Mutations in a minibinder against SKP1-related D

The target is SKP1-related D from the melanogaster subgroup.

Target sequence: MDAPTIKLESSDGVIFSTEVKAAKLSETIKTMLEVSAVENDENAVVPLPKVNAFILNKILTWAYHHKDDDDQAAEGEELTPQSPHDISPWDANFINVDQPILFEITVAANYLEIKGLEDLCCKTLANMIRGKTPEEIRQTFNIEDDLPIDTAELGEDL

Starting binder sequence: DEEEEEEDEEERKERIERIRIVRRYFRRQMEKVSKKNLEALLKKGKKKDDDEEEIEELKKIMERFFVKVFAESDDLGELKMEILNSQ

The predicted pose of the binder on its target:
Amino acid sequence: MDAPTIKLESSDGVIFSTEVKAAKLSETIKTMLEVSAVENDENAVVPLPKVNAFILNKILTWAYHHKDDDDQAAEGEELTPQSPHDISPWDANFINVDQPILFEITVAANYLEIKGLEDLCCKTLANMIRGKTPEEIRQTFNIEDDLPIDTAELGEDL
Amino acid sequence: DEEEEEEDEEERKERIERIRIVRRYFRRQMEKVSKKNLEALLKKGKKKDDDEEEIEELKKIMERFFVKVFAESDDLGELKMEILNSQ
């Protein structure tokens, strides 16, 4: 791999070396690199204090796979889903994770401002609820439907 | 004319109930993630004063994400307007 790389540090101190092009799918990281002008500095480490190593590894795997999407869109249209239902087979496998991990990825993708990954999380959750009744949704998310009817837990935010 | 309104109302009420269930569950999951992250920061830095602001910011971000999820799931403009107006 001859592409330029940078180092990212997770919240738990693990350092990842990743291609700049992949890292720039994150608008947050892209802005950090442009402000500090460190993308050509092999010794620079960009801290990501809100993303642990396990989640950062997932995100960088996704980003590395998608780093060339603009090139593919310019040449063809096969890998550009146009509807909420369309998730590529690769993305579907990538996001086929336990729900706690899905929520961690969602939070991290929002923090890092990775639009394509946010969209993937959104479509995944949307597909879980599409066409379902409230009772079916409670079963999908394993939610107790009697106990939370006490809205005192929700009232401070409603 | 009235038949369309009745079906829209029942579908709208069911979609709103779906949104409320998912929003409550998603918020609770987000709080778990946020607390875990902040507990790790506190153990390393012991900076309690700034952590409450970060939790609140994460809540706002995730509430906006709820709006996106529900708009994607129903694909109806009317429901999007109701969700947006709730902000």

All structures and binding outcomes here come from computational prediction, and none has been measured.

If we mutate the binder's Glu72 to Ile, should we expect an improvement? No, expect no meaningful change. In helix 2, Glu72 rests against the target's Pro84 and Cys122 and makes a backbone hydrogen bond to its Arg130. Ile gives up that bond but adds contact with target Lys123 and Ala126, which may be an even trade. The starting binder remains the template, the best design so far and the one on which new mutations are made.

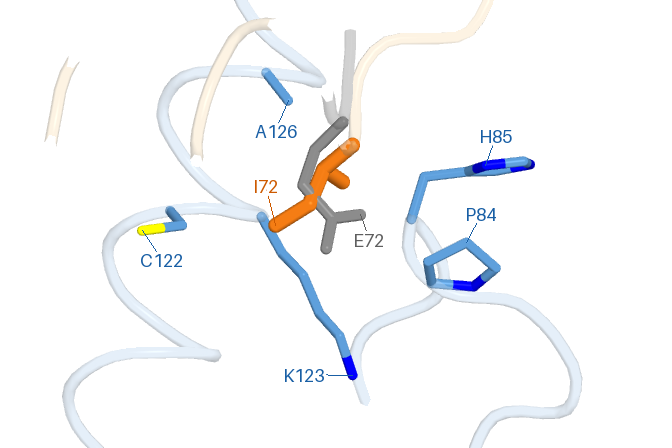
Glu72 to Ile, with the old side chain gray, the new one orange, and target residues including Pro84, Cys122 and Ala126 blue. Throughout, dashed lines are the polar contacts of just the one model drawn; the description keeps to bonds found in a majority of the models.

Is the binder likely to gain or lose affinity with Tyr25 to Phe? Likely neither; predicted affinity holds. Tyr25, in helix 1, lies against the target's Phe103 and Phe141 and hydrogen bonds to its Gln99. Phe lacks the hydroxyl for that bond but still touches the same residues, suggesting that the ring matters most. The template keeps Tyr.

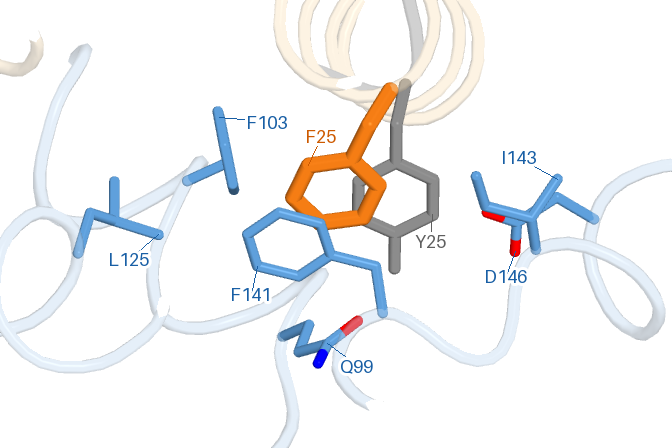
Tyr25 to Phe beside target Gln99, Phe103 and Phe141.

Is predicted binding lower or higher after Gln29 to Glu in the binder? Neither; it is essentially the same. These similarly shaped side chains both reach from helix 1 to the target's Phe103. Salt bridges appear elsewhere, from binder Arg24 to target Asp146 and binder Lys68 to target Glu118, without evident benefit. The template is unchanged.

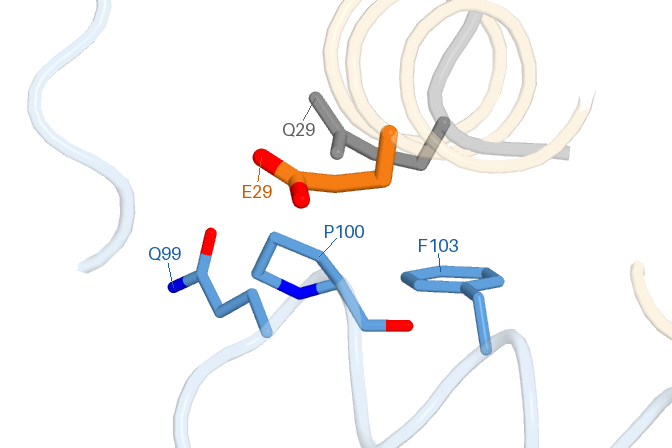
Gln29 to Glu near target Gln99, Pro100 and Phe103.

Is binding worse or better with the binder mutation Arg18 to Glu? It is predicted to be far worse. Arg18 in helix 1 leans on the target's Pro134 and Ile137, whereas the Glu design cannot be placed reliably on the target. A shorter side chain of opposite charge plausibly fails to cover this nonpolar patch, so Arg stays.

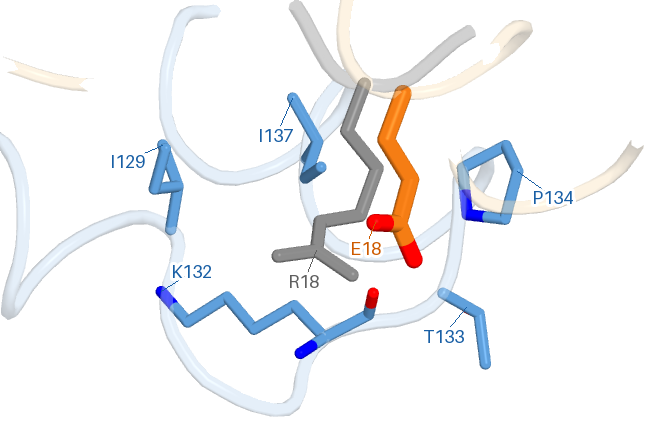
Arg18 to Glu with target Ile129, Lys132, Pro134 and Ile137.

If we combine Gln29 to Glu, Asn37 to Val and Glu72 to Ile, should we expect the binder to improve? Yes, improvement is expected, and this design becomes the template. Glu29 still meets the target's Phe103, Ile72 sits against its Cys122 and Ala126, and position 37 in helix 1 has no consistent target contact before or after. Elsewhere, binder Lys36 reaches target Glu104, and binder Glu54 forms a salt bridge with target Lys50. The mutations at 29 and 72 are neutral singly and Val37 is untested alone, so the credit belongs to the combination.

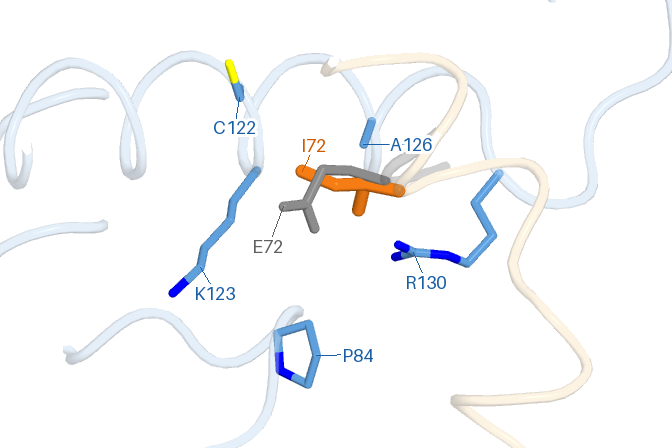
Glu72 to Ile in the combined design, near target Cys122, Ala126 and Arg130.

Is the binder likely to gain or lose affinity with Arg64 to Lys? It is predicted to gain. Arg64 in helix 2 only grazes the target's Asn110, while Lys forms a salt bridge with its Glu118. Both side chains are positive, so the benefit probably comes from where the charge sits. Lys64 joins the template.

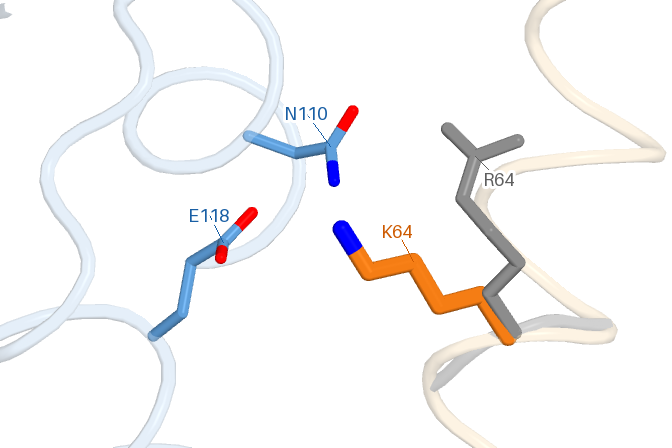
Arg64 to Lys beside target Asn110 and Glu118.

Is binding lower or higher after mutating the binder's Glu54 to Leu? Much lower, by prediction. Glu54 in helix 2 lies along the target's Lys50 and pairs with its charge. Leu cannot make that salt bridge and only brushes target Tyr111. Binder Ile61 and Phe65 also lose contact with target Val107 and Phe103, respectively, suggesting that the charge pair helps seat the helix. The template keeps Glu54.

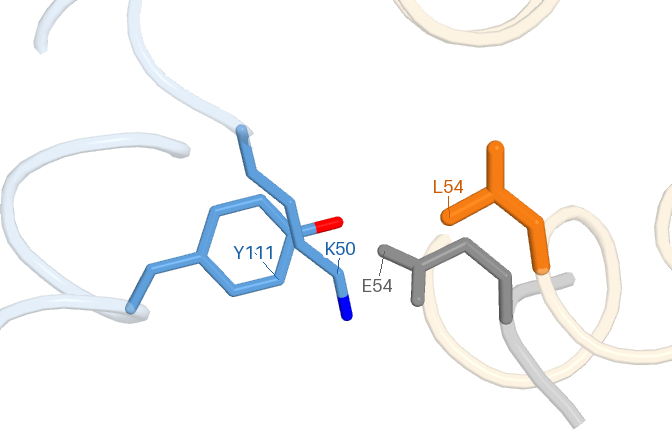
Glu54 to Leu near target Lys50 and Tyr111.

Is binding worse or better with Val22 to Trp in the binder? Modelled binding is far worse. Val22 in helix 1 fits against the target's Ile129 and Ile137. Trp keeps Ile129 and reaches target Leu125 and Phe141, but leaves Ile137. Meanwhile, binder Phe65 shifts from the target's Phe103 and Cys121 toward its polar Asn110 and Glu118. The bulky ring seems to disturb the surrounding hydrophobic fit, and it is not kept.

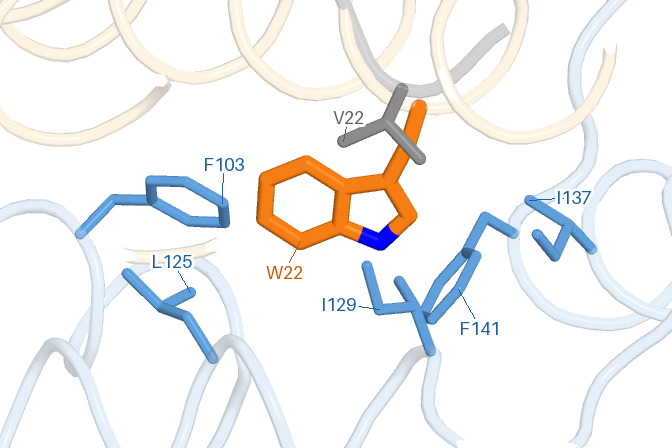
Val22 to Trp among target Leu125, Ile129, Ile137 and Phe141.

If we introduce Lys64 to Ile, should we expect the binder to improve? No, expect a decline. The salt bridge to target Glu118 disappears, and Ile finds no lasting partner on the target. This supports the inference that a well-placed positive charge helps here, and Lys64 stays.

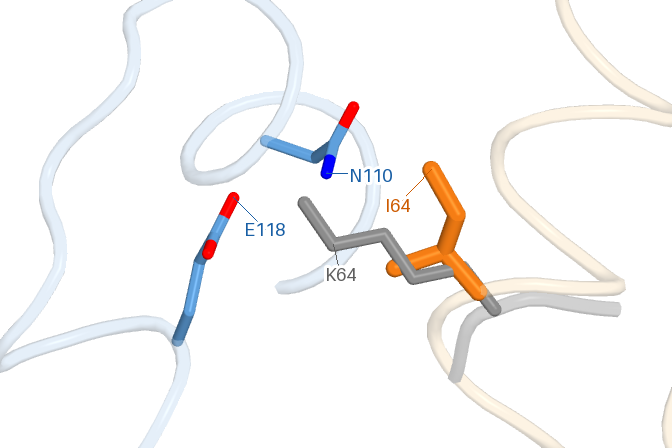
Lys64 to Ile with target Asn110 and Glu118.

Is the binder likely to gain or lose affinity with Glu17 to Ile? Likely neither; computed affinity is about the same. This helix 1 position keeps its contact with the target's Pro134 but loses a salt bridge to its Arg138. New bridges from binder Arg20 and Arg24 to target Glu153 and Asp146, respectively, may compensate. The template retains Glu17.

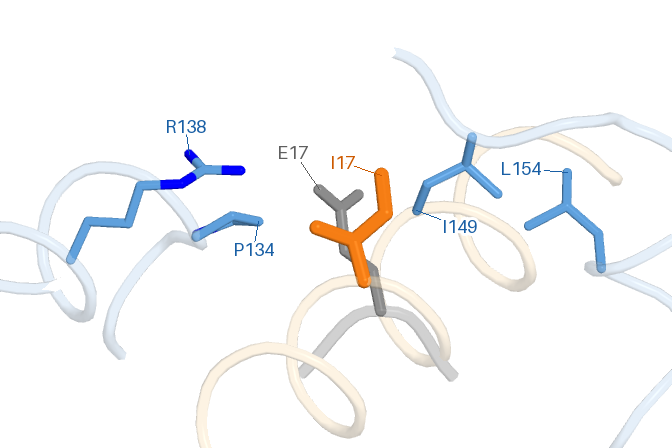
Glu17 to Ile near target Pro134, Arg138 and Leu154.

Is binding lower or higher after mutating the binder's Tyr25 to Glu? It is predicted to be far lower. In the template, Tyr25 hydrogen bonds to the target's Gln99 and nestles among its Phe103, Phe141 and Ile143. With Glu, no dependable bound arrangement emerges. Losing the ring and putting a charge among nonpolar side chains is the likely cost, and the mutation is dropped.

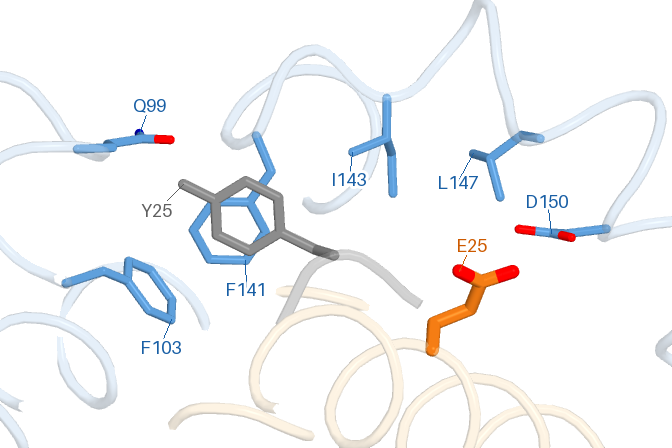
Tyr25 to Glu, overlaid on the template's pose, with target Gln99, Phe103, Phe141 and Ile143.

Is binding worse or better when the binder carries Tyr25 to Met, Phe26 to Arg and Glu54 to Ala together? The prediction is far worse, and no convincing complex forms. The design removes the ring at 25, puts a charge where Phe26 in helix 1 meets target Phe103 and Leu125, and eliminates the acid that pairs with target Lys50. Any of these could hurt, but their effects cannot be separated. The template stands.

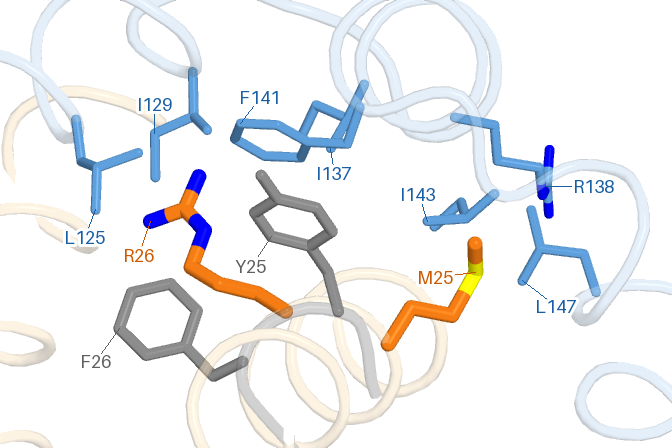
Tyr25 to Met and Phe26 to Arg, overlaid on the template's pose, with target Leu125, Ile129 and Phe141.

If we introduce Glu29 to Tyr, should we expect the binder to improve? No, expect a large decline. Glu29 touches the target's Phe103, and Tyr extends that contact to its Gln99 and Pro100, while binder Leu58 parts from target Val107. The local contacts do not explain so large a loss, though the ring may shift how the helices sit. Glu29 stays.

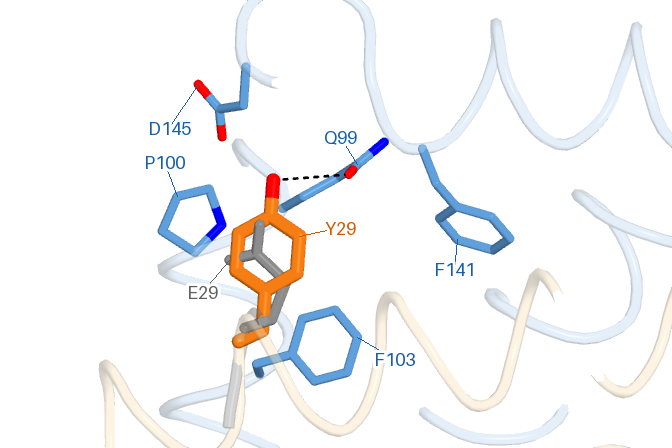
Glu29 to Tyr beside target Gln99, Pro100 and Phe103.

Is the present template likely to gain or lose affinity with Tyr25 to Phe? It is predicted to gain, and Phe25 is carried forward. Phe loses the hydrogen bond but stays against the target's Gln99, Phe103, Phe141 and Ile143, and now reaches its Leu125. Binder Arg24 also gains a hydrogen bond to the backbone of target Glu144. The same mutation is neutral in the starting binder, so the intervening changes may let a fully nonpolar ring settle better into this patch.

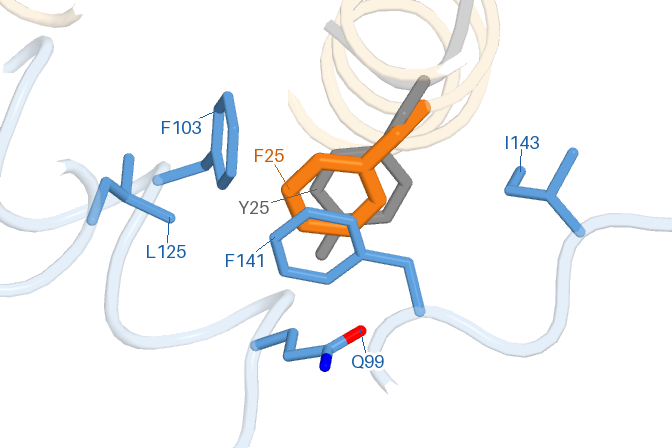
Tyr25 to Phe among target Phe103, Leu125, Phe141 and Ile143.

Is predicted binding lower or higher after Val33 to Ile in the binder? Lower. Val33 in helix 1 contacts the target's Phe103, Glu104 and Val107, and Ile loses Val107. Binder Glu54 and Ile61 also let go of target Tyr111, and binder Lys44 leaves target Ser11. Even a small increase in bulk may push this part of the interface apart, so Val remains.

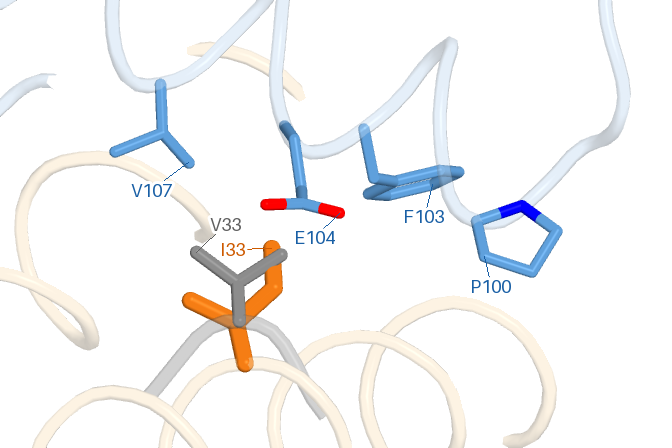
Val33 to Ile near target Phe103, Glu104 and Val107.

Is binding worse or better with the binder mutation Ala40 to Val? It is expected to be worse. Either residue at this helix 1 position only skims the target's Ser11 and Pro49. With Val, however, binder Val33 and Lys44 separate from target Glu104 and Ser11, respectively, and binder Glu54 loses its hydrogen bond to target Tyr111. The effect looks indirect, perhaps because branched Val suits a helix less well than Ala. The template keeps Ala40.

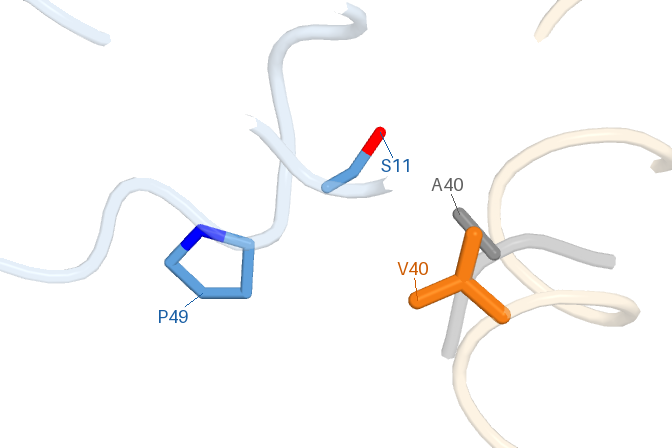
Ala40 to Val beside target Ser11 and Pro49.

The best design overall carries Tyr25 to Phe, Gln29 to Glu, Asn37 to Val, Arg64 to Lys and Glu72 to Ile. It is predicted to bind far better than the starting binder, and its interface is modelled with confidence.

Final binder sequence: DEEEEEEDEEERKERIERIRIVRRFFRREMEKVSKKVLEALLKKGKKKDDDEEEIEELKKIMEKFFVKVFAISDDLGELKMEILNSQ

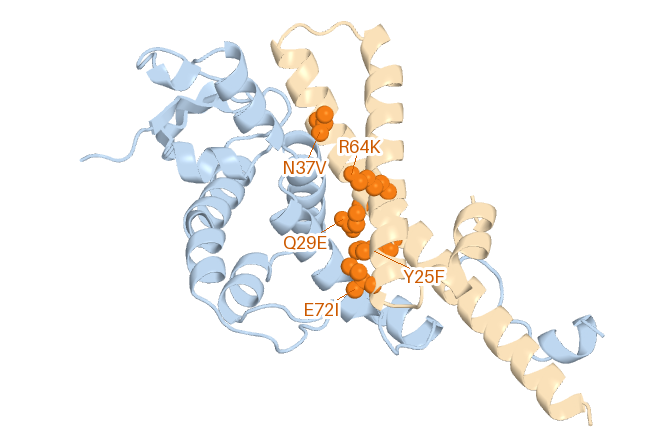
The whole final complex, with the target pale blue, the binder pale orange, and side chains that differ from the start as orange spheres.

The predictions favor a binder whose helices closely cover the target's hydrophobic surface around Phe103, Val107, Leu125, Ile129, Ile137 and Phe141. On binder helix 1, they favor an aromatic ring at 25, preferably Phe alongside the other retained mutations, compact Val at 22 and 33, and small Ala at 40. The binder's Phe26, Ile61, Phe65, Val69, Phe70 and Ile72 extend the nonpolar face, although of these only position 72 is tested alone.

Around that core, the predictions favor binder Arg18, which covers target Pro134 and Ile137 and, in the final model, hydrogen bonds to the target backbone at Ile129 and Lys132. They also favor binder Glu54 opposite target Lys50, and Lys at binder position 64, although its bridge to target Glu118 is not evident in the final model. In the binder, they argue against an acid at 18 or 25, a large ring at 22 or 29, extra bulk at 33 or 40, and nonpolar replacements at 54 or 64.